# Fitting a nanobody to the loops and helices of an azoreductase

A surface that mixes aromatic rings, sulfur-containing side chains and polar loops asks two things of a binder. It must cover the greasy patches closely, and it must supply hydrogen bonds to the polar groups it takes away from water. Here that surface belongs to an FMN-dependent NADH-azoreductase from an unclassified Lentisphaerota bacterium, and the binder is a nanobody. Every structure is a model, and every verdict on binding is a prediction drawn from the modeled interface, with nothing measured.

Target sequence: MLNVLLLTGSPRPYGCSSSLAEVALEGMREAADIQVERVDAARLENKYRGCSSCYGCQPAKFRCMIHDATARLINRISDFQYIVLATPIYFFNISGQLKACTDRFMALCSYDDQGKVISPLQKIRLAAVVTSEGDAETSGLEVVELWLKWLSDFTGTAPIPILHKGNCCRDAGPAVREEELREKALAFGRSLIQ

Starting nanobody: QVQLVESGGGVVQPGRSLRLSCAASGSISIFDAMGWYRQAPGKQRELVASIGSSGSSTNYADSVKGRFTISRDNSKNTMYLQMNSLKPEDTAVYYCYAVRALPGRRYPSPVLVYWGQGTQVTVSS

Numbering runs sequentially along each chain, without an antibody scheme. At the start, the nanobody's CDR1, CDR3 and framework surround target Y55 and P59, while CDR3 also reaches target M106, Y111 and F154. Each variant is compared with its parent, the best design so far.

## CDR3 along target Y111 and P59

S109G scores about level with the parent. The serine only grazes target Y111, whereas glycine forms a backbone hydrogen bond to it. Elsewhere, binder Y97 gains a hydrogen bond to the target C54 backbone and a like-charge pairing disappears, but binder V111 leaves target Y55. These changes may offset each other, and the parent stays.

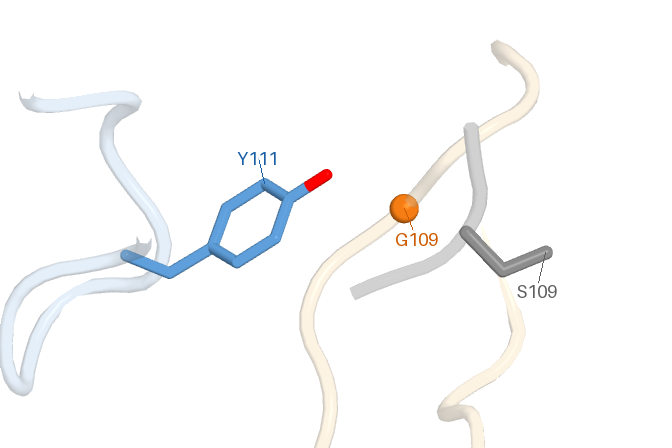
S109G beside target Y111, with the old side chain in gray, the new one in orange and target residues in blue. Dashes in these pictures mark polar contacts in a single prediction; the discussion ignores those that don't recur across predictions.

V99P, P110R and V113R together score far below the parent. The original residues lay nonpolar surface against target Y55, Q58, P59 and Y111, and the variant has no reliable pose. Two long, charged side chains and a backbone-restricting proline could each be disruptive, so blame cannot be assigned.

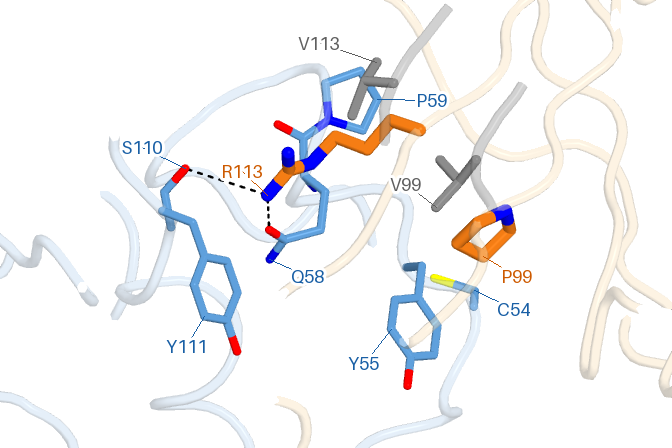
V113R and V99P near target Y55, Q58, P59 and Y111.

## CDR2 and the target loop around Y48

The combination of S50P, T58V and S109G is predicted to be helpful. All three original residues make only glancing contact. Now binder P50 rests on target C54, V58 lies against target Y48 and hydrogen-bonds to it through its backbone, and G109 again bonds to target Y111. Since S109G alone changed little, the CDR2 pair probably contributes, perhaps by fitting the loop more closely. This variant becomes the parent.

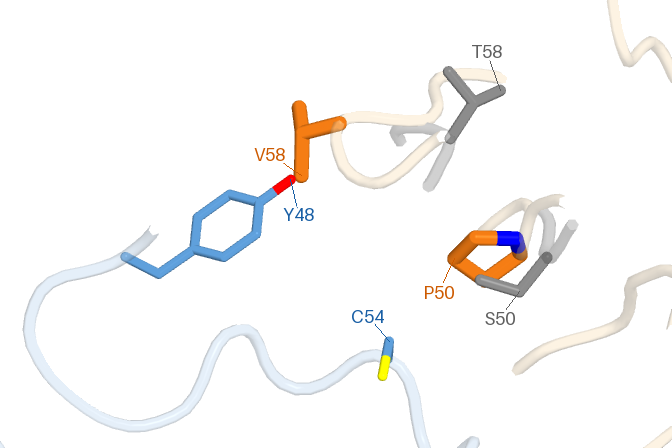
T58V and S50P with target Y48 and C54.

Adding N59H and P108S also has a positive predicted effect. Histidine keeps the asparagine's contact with target I66 and adds a hydrogen bond to target Y48, as suits a ring that can both pack and bond. Serine gives up the proline's contacts with target M106 and F154, but binder R106 now meets target D153 and bonds to its backbone. Neither substitution is tested alone, and both are carried forward.

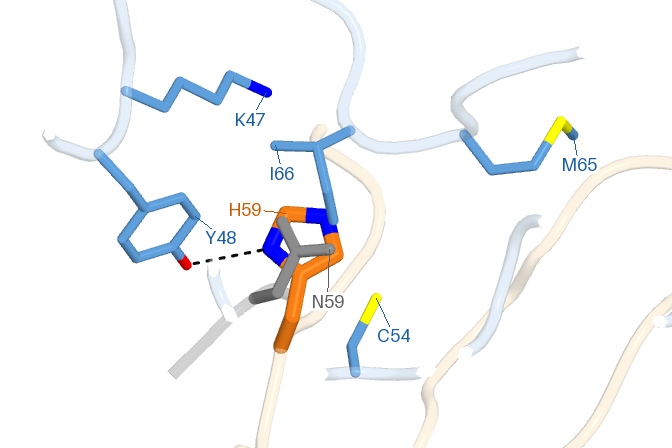
N59H among target K47, Y48, C54, M65 and I66.

## CDR3 from target Y55 to D153

Y97Q, V99A and P110E are predicted to be very harmful as a set. In the parent, these positions cover target Y55, P59, Y111 and G115. The variant removes a ring, shortens a hydrophobic side chain and adds a charge, and the model finds no convincing placement for it. Lost nonpolar coverage is a plausible cause.

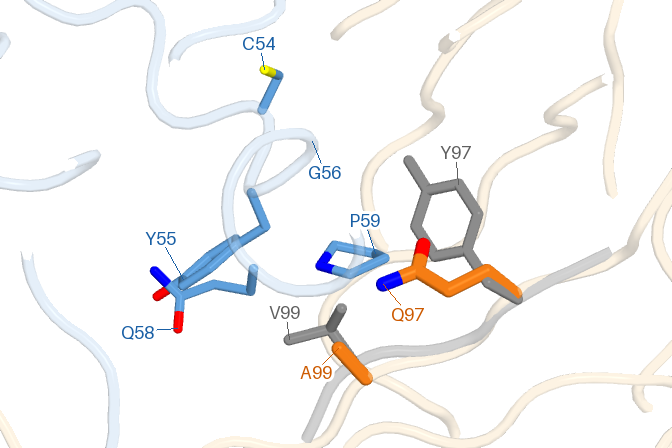
Y97Q and V99A near target Y55, G56 and P59, with the variant laid onto the earlier design's pose.

Pairing Y97Q with R106L likewise scores far below the parent, again without a dependable pose. Glutamine lacks the ring that sits on target P59, and leucine's side chain cannot hydrogen-bond near target D153 as arginine's can. Y97Q is common to both of these setbacks, which makes it a suspect without isolating it.

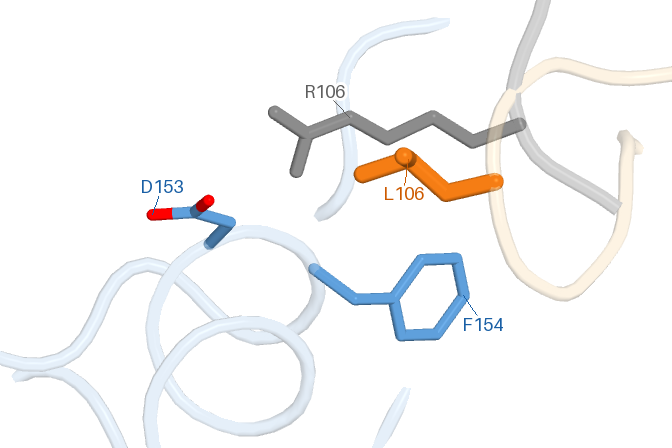
R106L beside target D153 and F154.

Y97W on its own scores above the parent. Tyrosine touches target P59, while tryptophan spans Y55, G56 and P59. Glycine leaves the backbone exposed and proline packs well against aromatic faces, so the broader ring probably suits this patch. Tryptophan joins the parent.

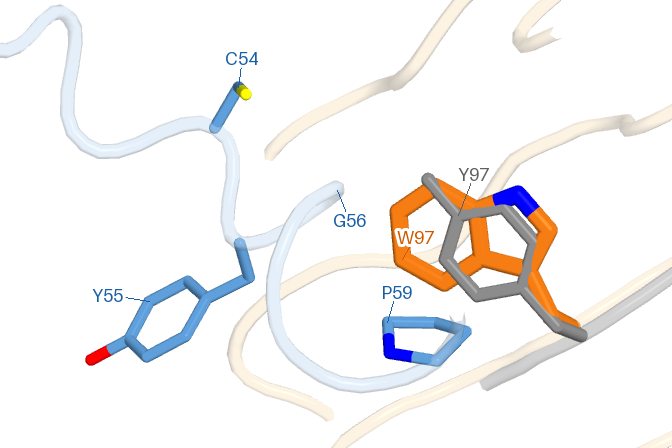
Y97W against target C54, Y55, G56 and P59.

For P110Y, the predicted effect is negative. Tyrosine touches the same target residues as proline, Y111 and G115, but its neighbors shift. Binder R106 loses target W150 and its bond to the D153 backbone, while binder Y107 trades target M106 for D153. The bulky ring may push the loop out of place without gaining a partner of its own.

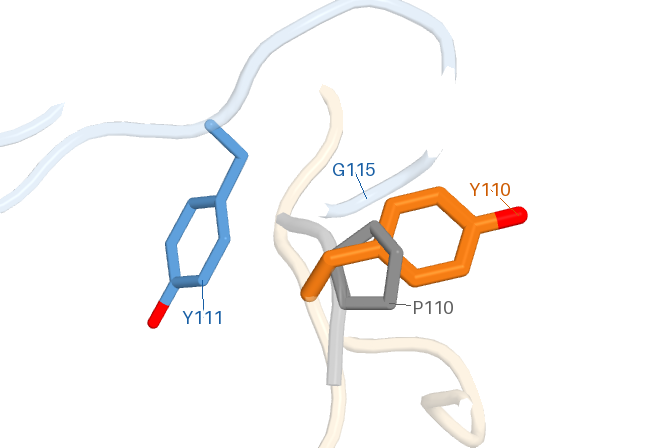
P110Y with target Y111 and G115.

V99W is predicted to be harmful. Valine contacts target Y55 and P59, whereas tryptophan contacts Y55 and Q58. Binder D32 also comes off target Y55, and R106 loses the same two interactions as in the previous variant. With tryptophan already at binder position 97, a second large ring may crowd the site.

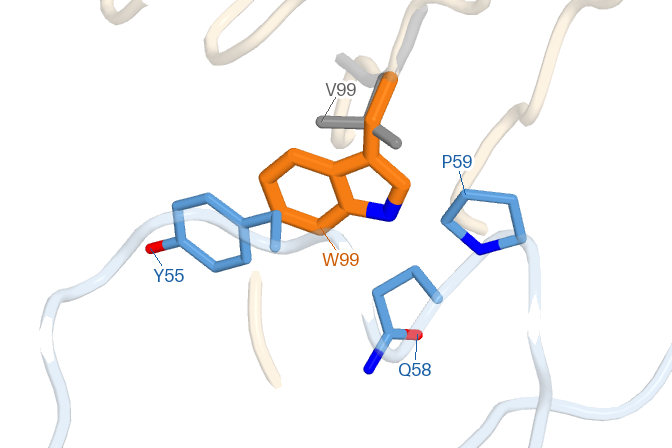
V99W near target Y55, Q58 and P59.

## Contacts around the edge of the site

P50N with H59G falls far below the parent in score. Asparagine still touches target C54, but glycine has no side chain to replace histidine's hydrogen bond to target Y48 or its packing on Y48 and I66. Binder V58 loses its hold on the loop too. The missing histidine is the more visible explanation, though the asparagine may contribute.

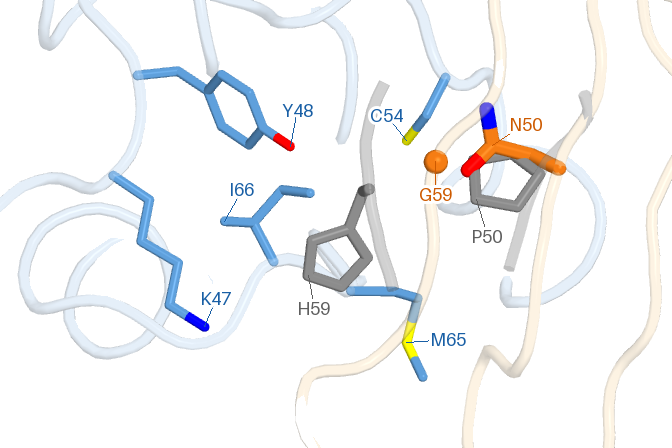
H59G and P50N among target Y48, C54, M65 and I66.

D32F, A101S and V113L are predicted to be harmless, with no clear gain. Phenylalanine takes over the aspartate's contact with target Y55, serine drops the alanine's faint touch there, and leucine covers target Q58 and P59 as valine does. New packing elsewhere comes with lost contacts at binder V99 and R106, so the parent is retained.

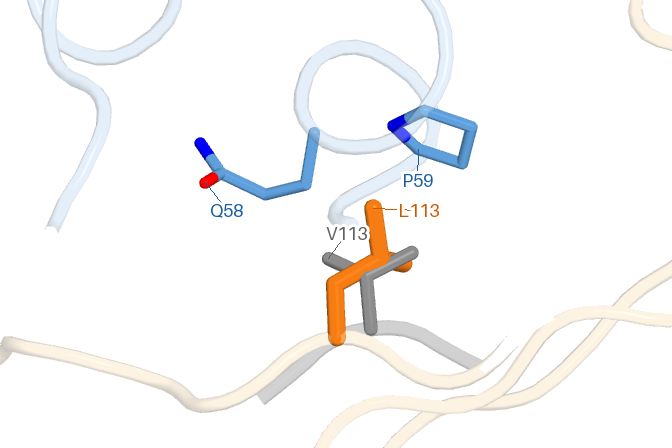
V113L against target Q58 and P59.

P110E leaves the score essentially unchanged and is not kept. Glutamate merely brushes target Y111, where proline lies against both Y111 and G115. Binder R106 and S108 lose hydrogen bonds, but Y107 finds target W150 and bonds to D153, which may compensate. This tolerance suggests that the earlier triple containing P110E suffered mainly at positions 97 or 99, although its parent differed.

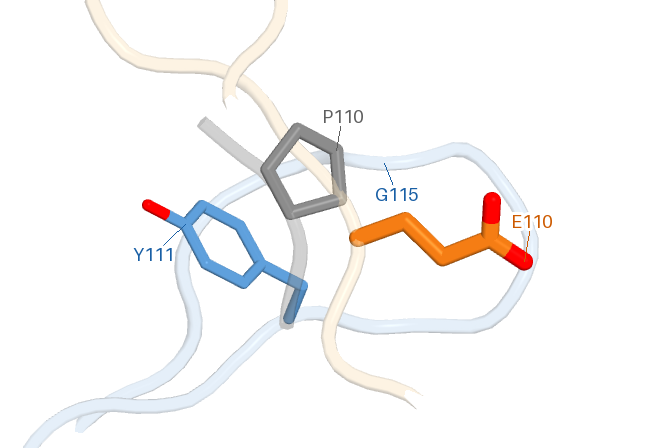
P110E beside target Y111 and G115.

Reverting with V58T has a neutral predicted effect, and valine stays. Threonine loses the contact with target S52 but keeps the backbone hydrogen bond to target Y48. The two side chains have similar shapes, and that bond evidently does not require valine.

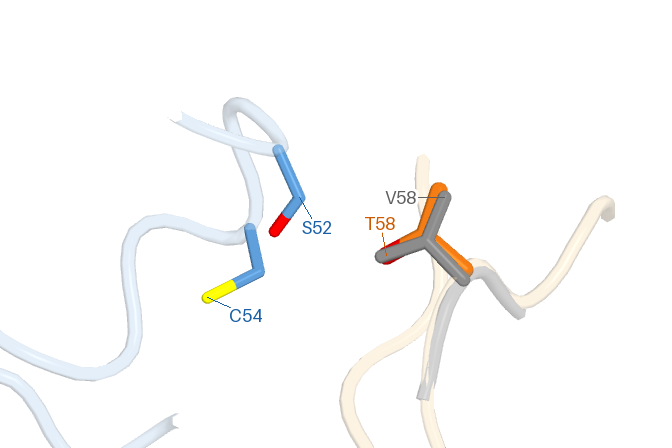
V58T near target S52 and C54.

## The middle of CDR3 and its CDR2 partners

R106M, S108D and V113G have a strongly negative predicted effect. Methionine fails to keep the arginine's contacts with target W150 and D153. Aspartate loses the hydrogen bond that serine makes to target Y111 in this parent, and glycine uncovers target Q58 and P59. Several supports vanish at once, so their shares are unknown.

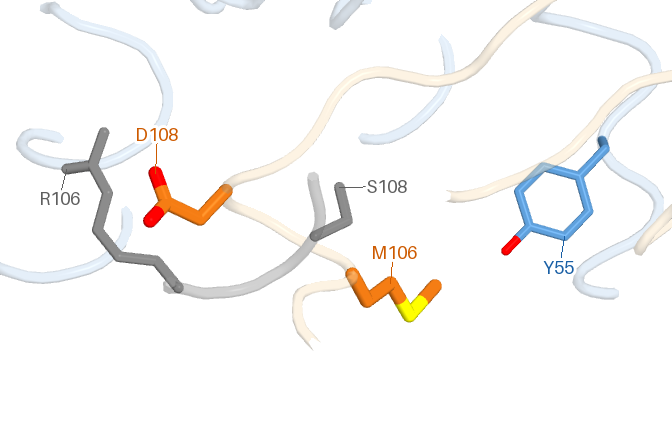
R106M and S108D with target Y55, the old binder laid onto the new pose.

H59I, A101Y and Y107M together score below the parent. Isoleucine still lies against target Y48 and I66, but cannot supply histidine's hydrogen bond, and binder V58 loses its own bond to Y48. The new tyrosine reaches target Y55 more fully than alanine, while methionine abandons the old ring's contacts with target M106 and F154. The added packing apparently does not cover these losses.

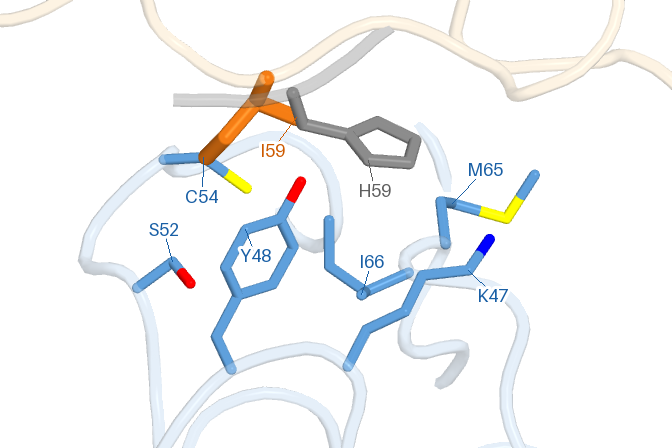
H59I among target Y48, S52, M65 and I66.

P50V with Y107M is predicted to be very harmful. Valine keeps the proline's contact with target C54, yet binder V58 detaches from target Y48 and S52, and methionine again finds no stable partner. Both replacements of P50 coincide with that V58 loss, so proline may help shape CDR2, though neither is tested alone.

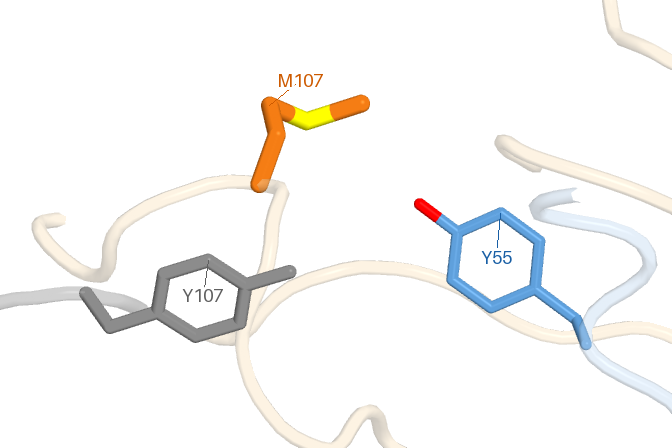
Y107M with target Y55, the old binder laid onto the new pose.

V58S, H59Y and G109A score below the parent. Serine preserves the backbone bond to target Y48. Tyrosine keeps target I66 but bonds to the target M65 backbone in place of Y48. Alanine loses glycine's backbone bond to target Y111, and binder R106, Y107 and S108 shed interactions too. The loop may need glycine's flexibility, but the CDR2 changes could also be responsible.

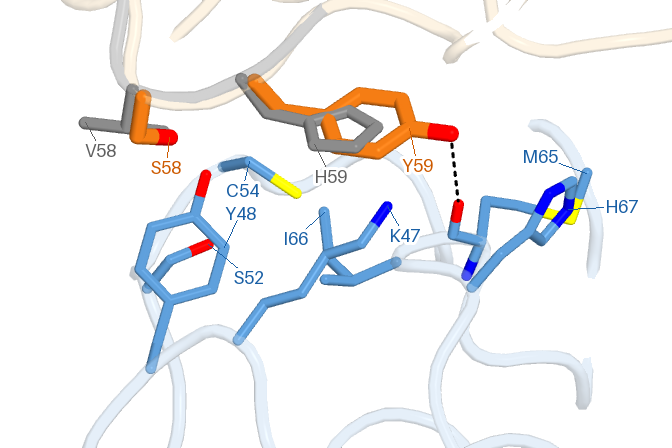
H59Y and V58S near target Y48, S52, M65 and I66.

## What the target asks of a binder

The best design carries S50P, T58V, N59H, Y97W, P108S and S109G. It scores far above the start, and its modeled interface is confident.

Final nanobody: QVQLVESGGGVVQPGRSLRLSCAASGSISIFDAMGWYRQAPGKQRELVAPIGSSGSSVHYADSVKGRFTISRDNSKNTMYLQMNSLKPEDTAVYYCWAVRALPGRRYSGPVLVYWGQGTQVTVSS

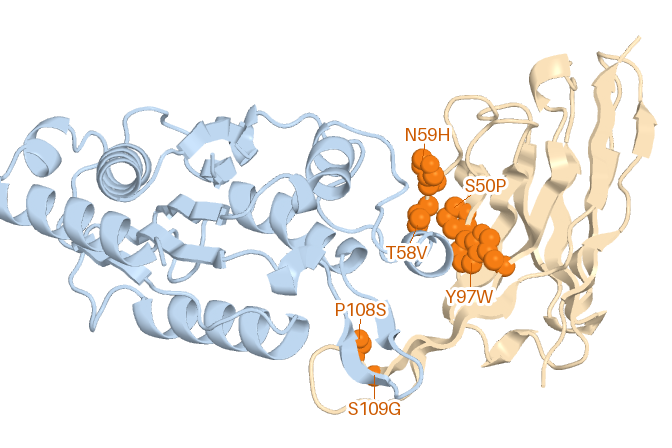
The final complex, with the target in pale blue, the binder in pale orange and side chains that differ from the start as orange spheres.

The predictions favor a broad aromatic ring at binder position 97, spanning target Y55, G56 and P59. This is the only gain traced to a single substitution. Beside it, they favor a compact valine at 99 and an aliphatic side chain at 113.

The evidence elsewhere comes mostly from combinations. In CDR2, it favors proline at 50 against target C54, and histidine at 59 to pack on target I66 and bond to Y48. Position 58 bonds through its backbone and accepts valine or threonine. In CDR3, it favors arginine at 106 against target W150 and D153, tyrosine at 107 against target M106 and F154, and serine and glycine at 108 and 109 for hydrogen bonds to target Y111.

The predictions argue against tryptophan at 99, tyrosine at 110, and combinations that strip nonpolar cover from target P59 or remove the side chains anchoring CDR2 and CDR3.